The binder covers a mostly helical surface of a UspA domain-containing protein from Gammaproteobacteria, where aromatic and aliphatic side chains lie among acidic and polar ones. It is a 93-residue minibinder that meets this surface with two helices.

Target sequence: MFSSVLIAVDSWEYTTDLLDLAKRVCADAKMVDLIYVDSRLPEKPEFFHYTDDFAQLVLTADTSQQQIIQDALCYLSMTAGIQAKGVLMGGDAAASIVKYAKEINCDVIIMGHRNLPAISRFFDPSIALKVLKKAHCPVLLDSTAKLDS

Starting binder: SEEEKARKLERELFEEMRKQLRKDLKKIKERLEKFKGEGMGEEEFQERLKKIKRKLKEIQKELKELFQNFDPEKEEEFRKRLQELMDKVKNIN

This is the structural model for those sequences.
Amino acid sequence: MFSSVLIAVDSWEYTTDLLDLAKRVCADAKMVDLIYVDSRLPEKPEFFHYTDDFAQLVLTADTSQQQIIQDALCYLSMTAGIQAKGVLMGGDAAASIVKYAKEINCDVIIMGHRNLPAISRFFDPSIALKVLKKAHCPVLLDSTAKLDS
Amino acid sequence: SEEEKARKLERELFEEMRKQLRKDLKKIKERLEKFKGEGMGEEEFQERLKKIKRKLKEIQKELKELFQNFDPEKEEEFRKRLQELMDKVKNIN
């Protein structure tokens, strides 16, 4: 269905629920990328490749952000045989996702909506809305209802 | 639904595996650093590291096959095999 897929994760959007949805979308994809944006990181991207030698990747991953992306890559490989590429970036989340999506010319962006505690102000629907407004391709949102009262 | 329950079980088993694997790999890394600090030569260290990586790669292949053949109706058999593979990682030296 889609040939090139970009999955956007962060500390609030990274869940195995999102990756399970992505596995169905990516079944016949030729390229799968994961992006994690954390404003505390340098804006220059850091790239990751998951291979069947995951022990090498685990032995070299030292930061929680690196561990998050490697865990996601490992999950896709282990449960679905999907060999994805990862990127860590700093800067504004919506802008970085849209910019990277355009650079790789992906066919679809997959983003999660998290059912997180009410204190999560960083899990702002405005990030997804900004991506929808500026993306060059379709955006799939994992639409789990949230009670933000 | 039965599919949602199966996916949840698969995720829980994966999370258990990842937590334990990360602990055991950290212990392996610490042992390697200790041996190097005890005067192991660079060639000897690299040969040992290569042997450990080879064992981990074999176990990773078996773990991948286990998860790709996940059957929620055979949870007990899955857990038993998973534990066997995790024990192999723990015993790497």
């Amino acid at each position: 269905m889609f040939s090139s897929v970009l999955i956007a994760v962060d500390s609030w959007e990274y869940t195995t629920d999102l990756l399970d949805l992505a596995k169905r979308v990516c079944a016949d994809a030729k390229m799968v990328d994961l992006i994690y944006v954390d404003s505390r990181l340098p804006e220059k991207p850091e790239f990751f490749h998951y291979t069947d030698d995951f022990a090498q990747l685990v032995l070299t991953a030292d930061t929680s952000q690196q561990q998050i992306i490697q865990d996601a890559l490992c999950y896709l490989s282990m449960t679905a045989g999907i060999q994805a590429k990862g990127v860590l970036m700093g800067g504004d989340a919506a802008a970085s996702i849209v910019k990277y999506a355009k650079e790789i010319n992906c066919d679809v962006i997959i983003m999660g909506h998290r059912n997180l505690p009410a204190i999560s102000r960083f899990f702002d629907p405005s990030i997804a809305l900004k991506v929808l407004k500026k993306a060059h391709c379709p955006v799939l949102l994992d639409s789990t209802a949230k009670l933000d009262s | 639904s039965e599919e949602e329950k199966a996916r949840k079980l698969e995720r829980e088993l994966f999370e258990e595996m990842r937590k334990q694997l990360r602990k055991d790999l950290k212990k392996i890394k610490e042992r390697l650093e200790k041996f190097k600090g005890e005067g192991m030569g660079e060639e000897e260290f690299q040969e040992r590291l290569k042997k450990i990586k080879r064992k981990l790669k074999e176990i990773q292949k078996e773990l991948k096959e286990l998860f790709q053949n996940f059957d929620p109706e055979k949870e007990e058999e899955f857990r038993k095999r998973l534990q066997e593979l995790m024990d192999k990682v723990k015993n790497i030296n």

In the starting model, the binder's first helix runs from target D17 and D20, past Y75 and D71, to V58 and L59. Its second helix faces target F54, M78 and the loop around Y50. All structures here are computer models, and every effect on binding is predicted from them rather than measured. Substitutions are always in the binder, and each candidate is built on and compared with the best design so far.

## Candidate 1: positions 7, 60 and 63

R7K/Q60K/L63H is predicted to impair binding. Binder Q60 originally hydrogen-bonds to target Y50 and the backbone of D52 and F54, L63 grazes target F54 and M78, and R7 lies against target D20. The variant has no reliable placement, so its new contacts are unknown. Lysine cannot reproduce an amide's bonding pattern, but any of the three changes could be responsible.

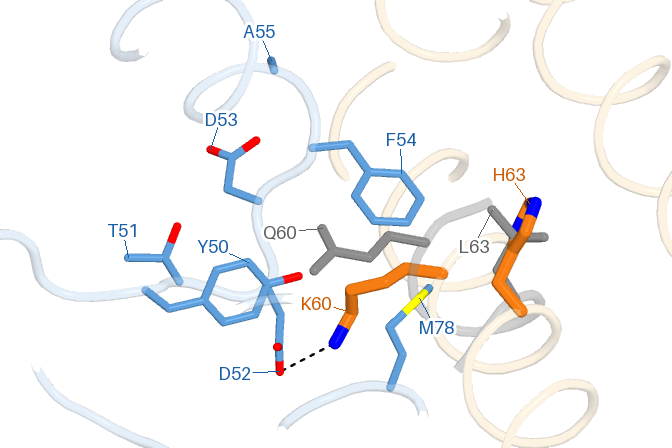
Q60K and L63H near target Y50, D52, F54 and M78, with old side chains gray, new ones orange and target residues blue. Each close-up shows one of several predicted models, with close polar atoms joined by dashes; the text goes by what most predictions agree on, which may be fewer bonds.

## Candidate 2: positions 22 and 67

Predicted affinity decreases with R22Y/F67Y, and the binding mode becomes uncertain. Tyrosine cannot replace the salt bridge from binder R22 to target D71. At binder position 67, it adds a hydroxyl to a ring that rests on target M78 and T79, which may also be costly.

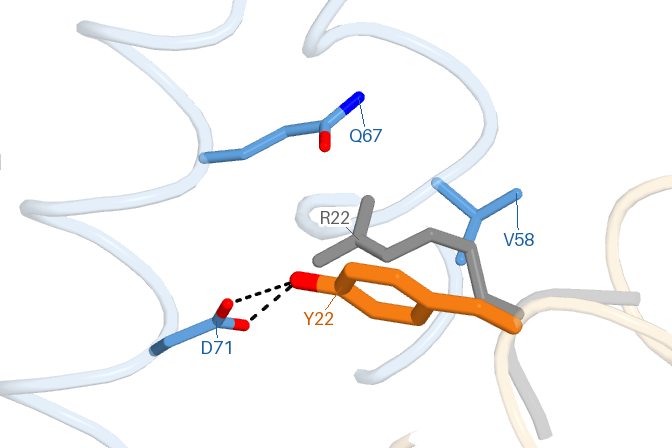
R22Y beside target V58, Q67 and D71.

## Candidate 3: positions 11, 63 and 67

R11Y/L63E/F67L lowers predicted affinity and yields no dependable model of the complex. Binder R11 pairs with both target D17 and D20, which a neutral ring cannot do. The other substitutions put a charge near target F54 and shrink the side chain against M78, so the cause is not isolated.

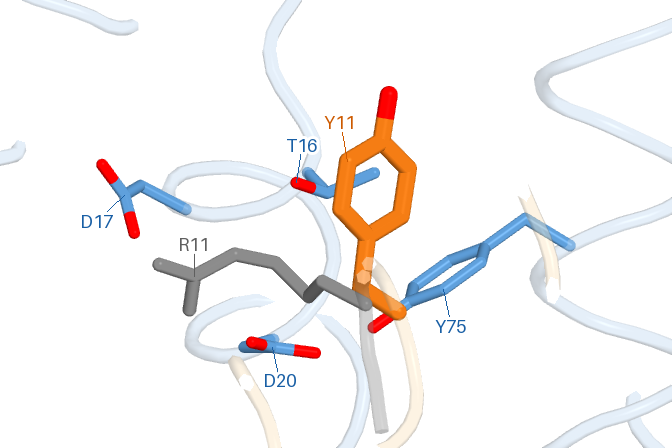
R11Y, laid onto the earlier design's pose, with target T16, D17, D20 and Y75.

## Candidate 4: positions 15, 56 and 64

With E15D/L56K/K64E, predicted affinity is essentially unchanged. Binder D15 gains a hydrogen bond to target W12, and E64 gains one to target S77 while staying against M78. The binder shifts, however: its residue 56 trades target A55 for F54, and its Q60 loses the bond to that phenylalanine's backbone. Gains and losses may cancel, and the starting design stays.

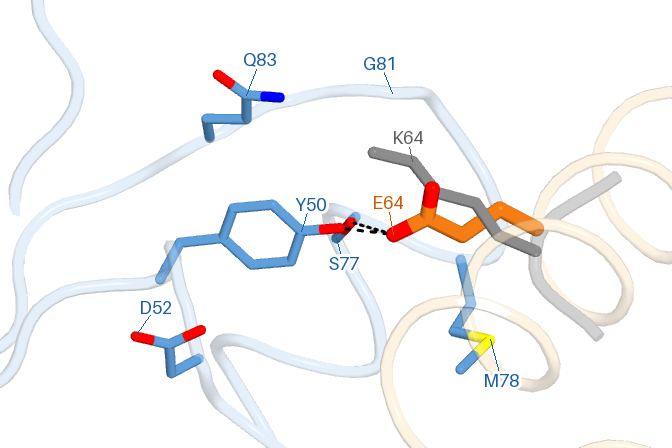
K64E among target Y50, D52, S77 and M78.

## Candidate 5: positions 14, 18 and 22

F14A/R18T/R22K is predicted to impair binding severely, leaving the placement unresolved. Alanine removes the ring that covers target C74, Y75 and M78. Both binder arginines that pair with target D71 are replaced too, and only position 22 keeps its charge. Losing hydrophobic and ionic contacts together plausibly explains the size of the drop.

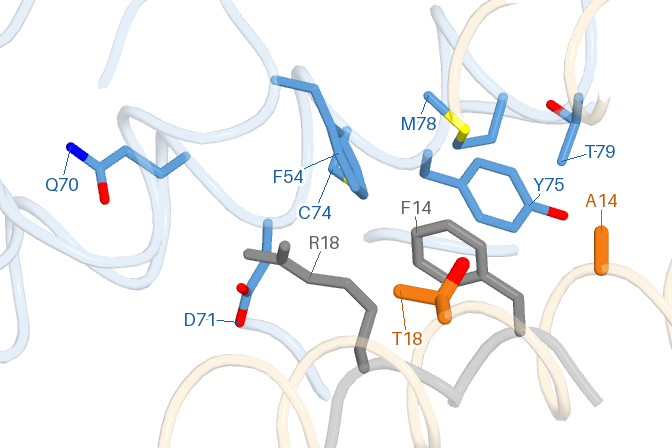
F14A and R18T facing target D71, C74, Y75 and M78.

## Candidate 6: positions 10, 11 and 17

Predicted affinity falls sharply for E10M/R11A/M17P, which finds no convincing fit. Binder E10 originally touches target T79, and binder M17 touches target M78. Alanine at 11 gives up the salt bridges to target D17 and D20, while proline at 17 may distort the first helix.

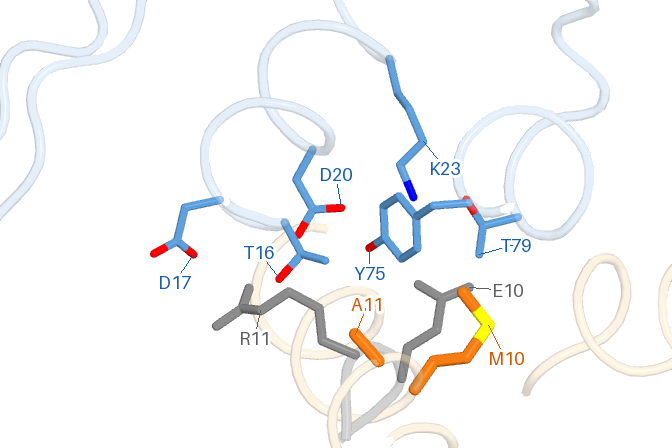
R11A and E10M, overlaid on the earlier design's pose, near target D17, D20, Y75 and T79.

## Candidate 7: positions 18, 64 and 67

R18N/K64Q/F67Q is expected to impair binding, and its contacts cannot be read with confidence. Asparagine lacks the charge that binder R18 offers target D71. Binder K64 and F67 both lie against target M78, and two polar amides are probably a poorer cover for that methionine.

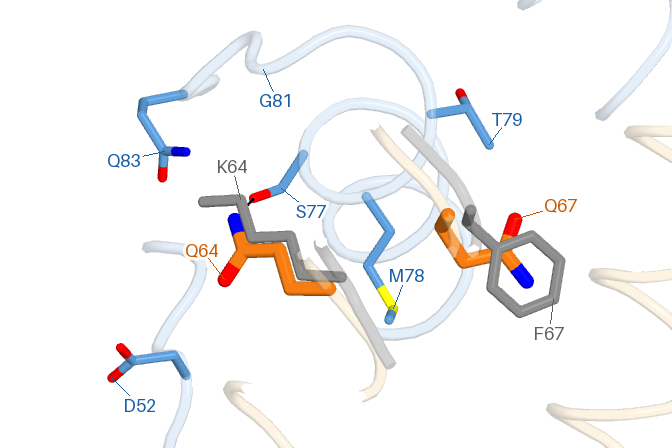
K64Q and F67Q around target S77, M78 and T79.

## Candidate 8: positions 10, 14 and 67

A large decrease in predicted affinity follows E10D/F14L/F67L, with no trustworthy arrangement of the chains. Each substitution keeps its chemical class but shrinks a side chain facing target M78 or T79. Hydrophobicity alone may therefore be insufficient here, since leucine lacks the broad, flat face of phenylalanine.

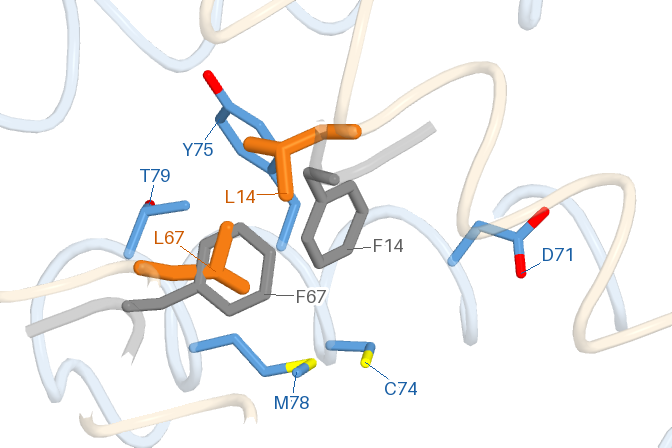
F14L and F67L over target C74, Y75, M78 and T79.

## Candidate 9: positions 7 and 67

R7Q/F67T is predicted to impair binding. Binder Q7 only skims target D20, and T67 exchanges the ring's contacts with target M78 and T79 for a hydrogen bond to the M78 backbone. Binder F14 and K64 also lose hold of M78, suggesting that the new bond is poor compensation for uncovering it.

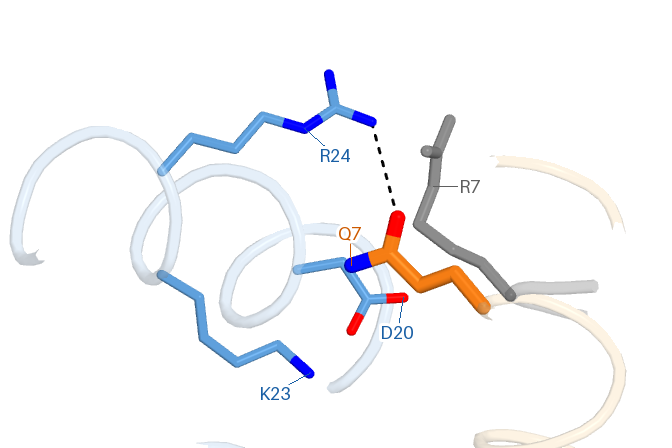
R7Q near target D20, K23 and R24.

## Candidate 10: positions 11, 14 and 25

R11G/F14M/L25Y greatly decreases predicted affinity, and the model no longer places the binder reliably. Glycine forfeits the salt bridges to target D17 and D20 and tends to destabilize helices. Flexible methionine replaces the ring against target Y75, and tyrosine adds bulk where binder L25 meets target V58. Their separate costs are unknown.

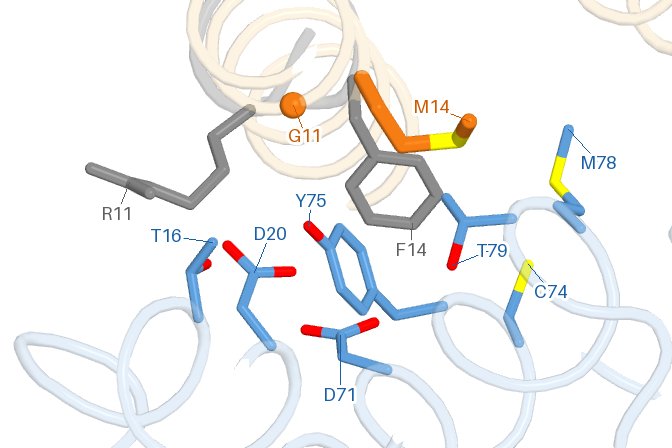
F14M and R11G with target T16, D20, C74, Y75 and M78.

## Candidate 11: positions 11, 35 and 64

R11K/F35E/K64E is predicted to improve binding and becomes the best design so far. Binder K11 loses arginine's hydrogen bond to target T16 but keeps both salt bridges, so a positive charge seems sufficient there. Binder E64 hydrogen-bonds to target Y50 and S77 while still touching M78, and binder E15 gains a bond to target W12. Position 35 has no steady target contact. The new bonds may explain the gain, although K64E brought no net benefit with different partners in candidate 4.

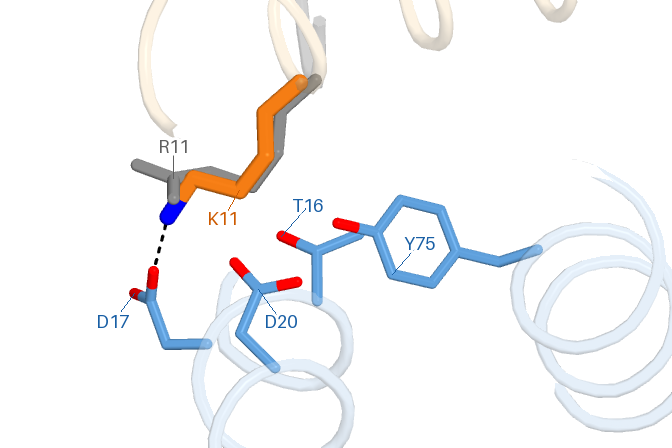
R11K beside target T16, D17, D20 and Y75.

## Candidate 12: positions 24 and 68

Predicted affinity increases with D24H/Q68H, and both are carried forward. Binder H68 keeps glutamine's hydrogen bond to the target S77 backbone and adds its ring against M78. Binder R7 also gains a salt bridge to target D20. Position 24 makes no lasting target contact, though removing an acid could help indirectly near this acidic surface.

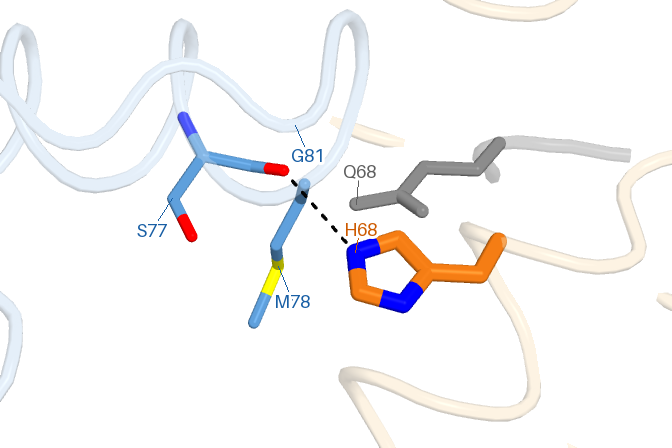
Q68H next to target S77, M78 and G81.

## Candidate 13: positions 22 and 53

R22S/K53H brings a steep decrease in predicted affinity. Binder R22 bonds to the target Q67 backbone and pairs with D71, whereas serine hardly reaches Q67. Binder H53 swaps a hydrogen bond to target Q56 for one to target D53, and the bridge from binder R7 to target D20 disappears. Losing the long, charged residue at 22 is a likely contributor.

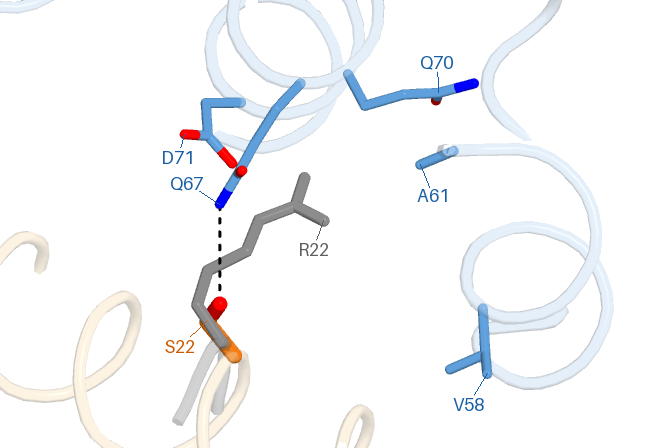
R22S facing target V58, Q67, Q70 and D71.

## Candidate 14: positions 18 and 60

R18M/Q60N is predicted to impair binding. Binder M18 reaches target C74 but gives up arginine's contact with W12 and its salt bridge to D71. The shorter N60 still touches target F54 without bonding to its backbone. The new nonpolar contact apparently does not make up for these losses.

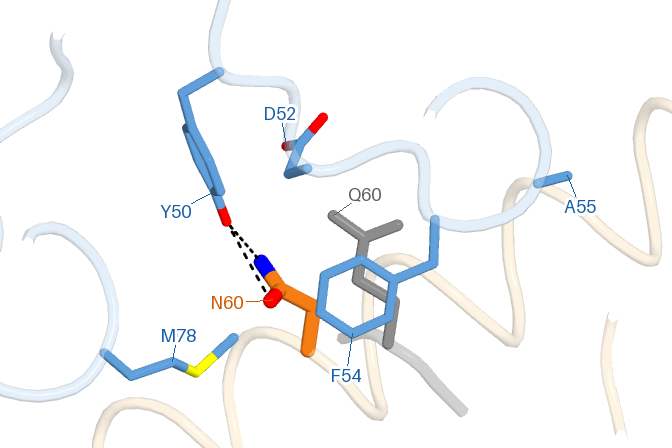
Q60N near target Y50, D52, F54 and A55.

## Candidate 15: positions 18 and 64

Predicted affinity also decreases with R18M/E64K. Binder M18 only brushes the target, again without a bridge to D71. The restored K64 pairs with target D52 and bonds to S77, but binder K11 loses target D20 and binder H68 loses its backbone bond. Methionine at 18 is shared with the previous candidate, which points to it without isolating it.

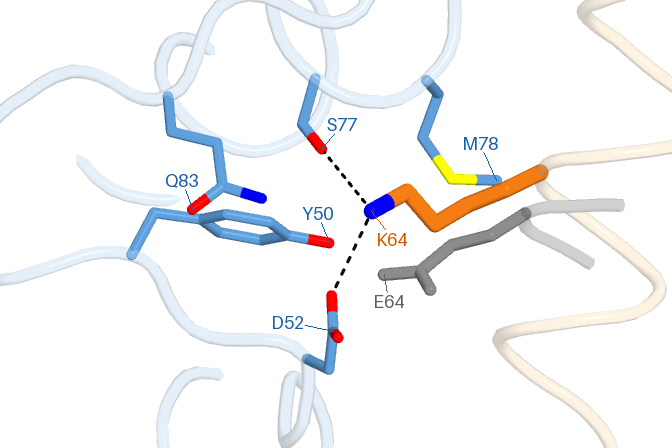
E64K among target Y50, D52, S77 and M78.

## Candidate 16: positions 49, 60 and 61

L49E/Q60G/K61E is predicted to improve binding, and all three are kept. The changed residues do not explain this: neither glutamate contacts the target steadily, and glycine gives up the hydrogen bond to the target F54 backbone. Elsewhere, binder K29 and K53 settle against target L59, and K29 bonds to the target A61 backbone, so the gain may come from a small readjustment.

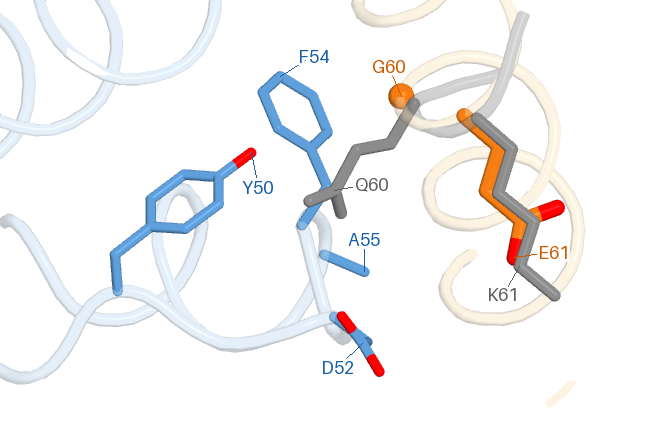
Q60G and K61E near target Y50, D52, F54 and A55.

## Candidate 17: positions 53 and 60

K53I/G60M increases predicted affinity and becomes the best design so far. Binder I53 keeps the contact with target L59 and adds Q56, while M60 lies against target F54 and A55, where glycine made almost no contact. Both plausibly suit this largely hydrophobic stretch. Binder R22 gains hydrogen bonds to target Q70 and the V58 backbone, although binder L21 and L56 lose contact with target F54 and L59, respectively.

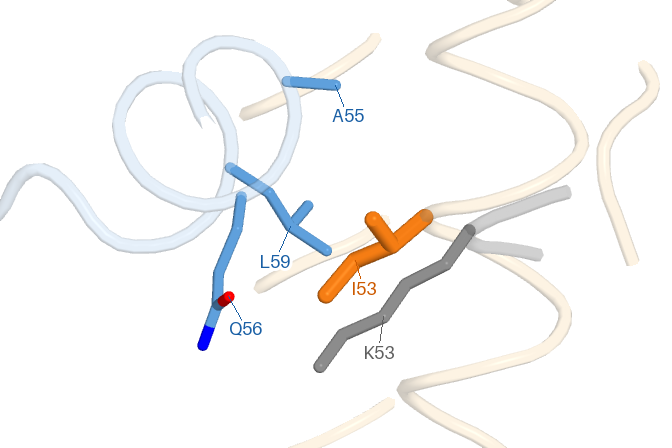
K53I beside target A55, Q56 and L59.

## Candidate 18: positions 14 and 64

F14A/E64D is predicted to impair binding greatly and is rejected, with no credible placement. Alanine removes a ring that now touches target W12, C74, Y75 and M78. Aspartate keeps the charge at binder position 64 but may be too short to bond to both target Y50 and S77.

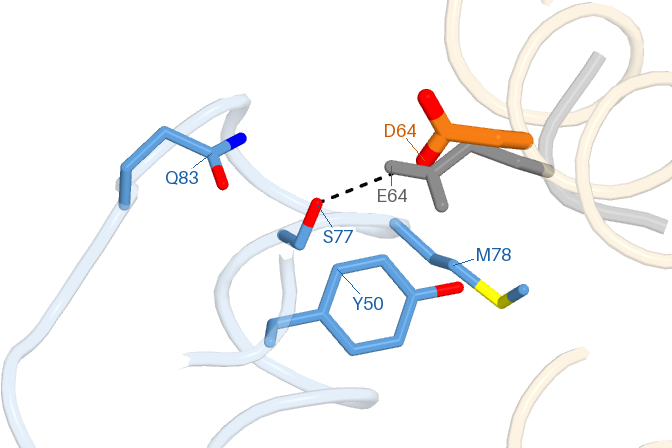
E64D with target Y50, S77, M78 and Q83.

## The resulting design

Candidate 17 is the best overall, with a confidently modelled interface and much higher predicted affinity than the start. It carries R11K/D24H/F35E/L49E/K53I/Q60M/K61E/K64E/Q68H.

Final binder: SEEEKARKLEKELFEEMRKQLRKHLKKIKERLEKEKGEGMGEEEFQEREKKIIRKLKEIMEELEELFHNFDPEKEEEFRKRLQELMDKVKNIN

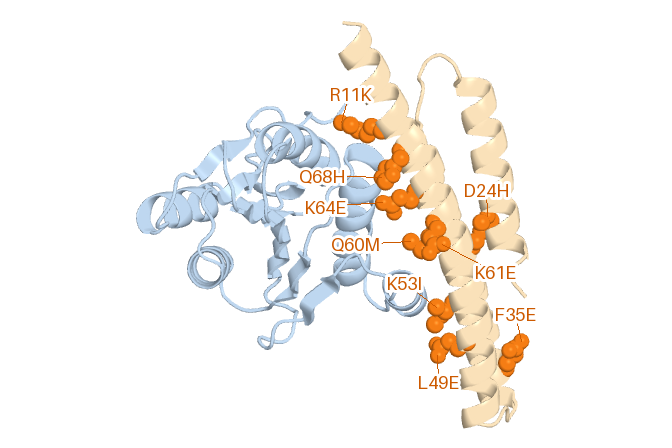
The final complex, with the target pale blue, the binder pale orange and side chains that differ from the start as orange spheres.

## What the target wants

The predictions favor a hydrophobic center around target M78, covered by binder F14, M17, F67 and H68. Keep phenylalanine at 14 and 67: every candidate replacing either has lower predicted affinity, with the largest drops whenever 14 changes. These substitutions always come in combination, so individual contributions remain inferences.

Around that center, the models favor long positive side chains facing the target's acids: lysine or arginine at binder position 11 for target D17 and D20, and arginines at 18 and 22 for target D71. On the second helix, they favor glutamate at 64 to bond with target Y50 and S77, and nonpolar residues at 53 and 60 against target L59, F54 and A55.

The predictions argue against shrinking the central rings or making them polar, removing the charges at 11, 18 or 22, and putting proline or glycine in the first helix's contact face.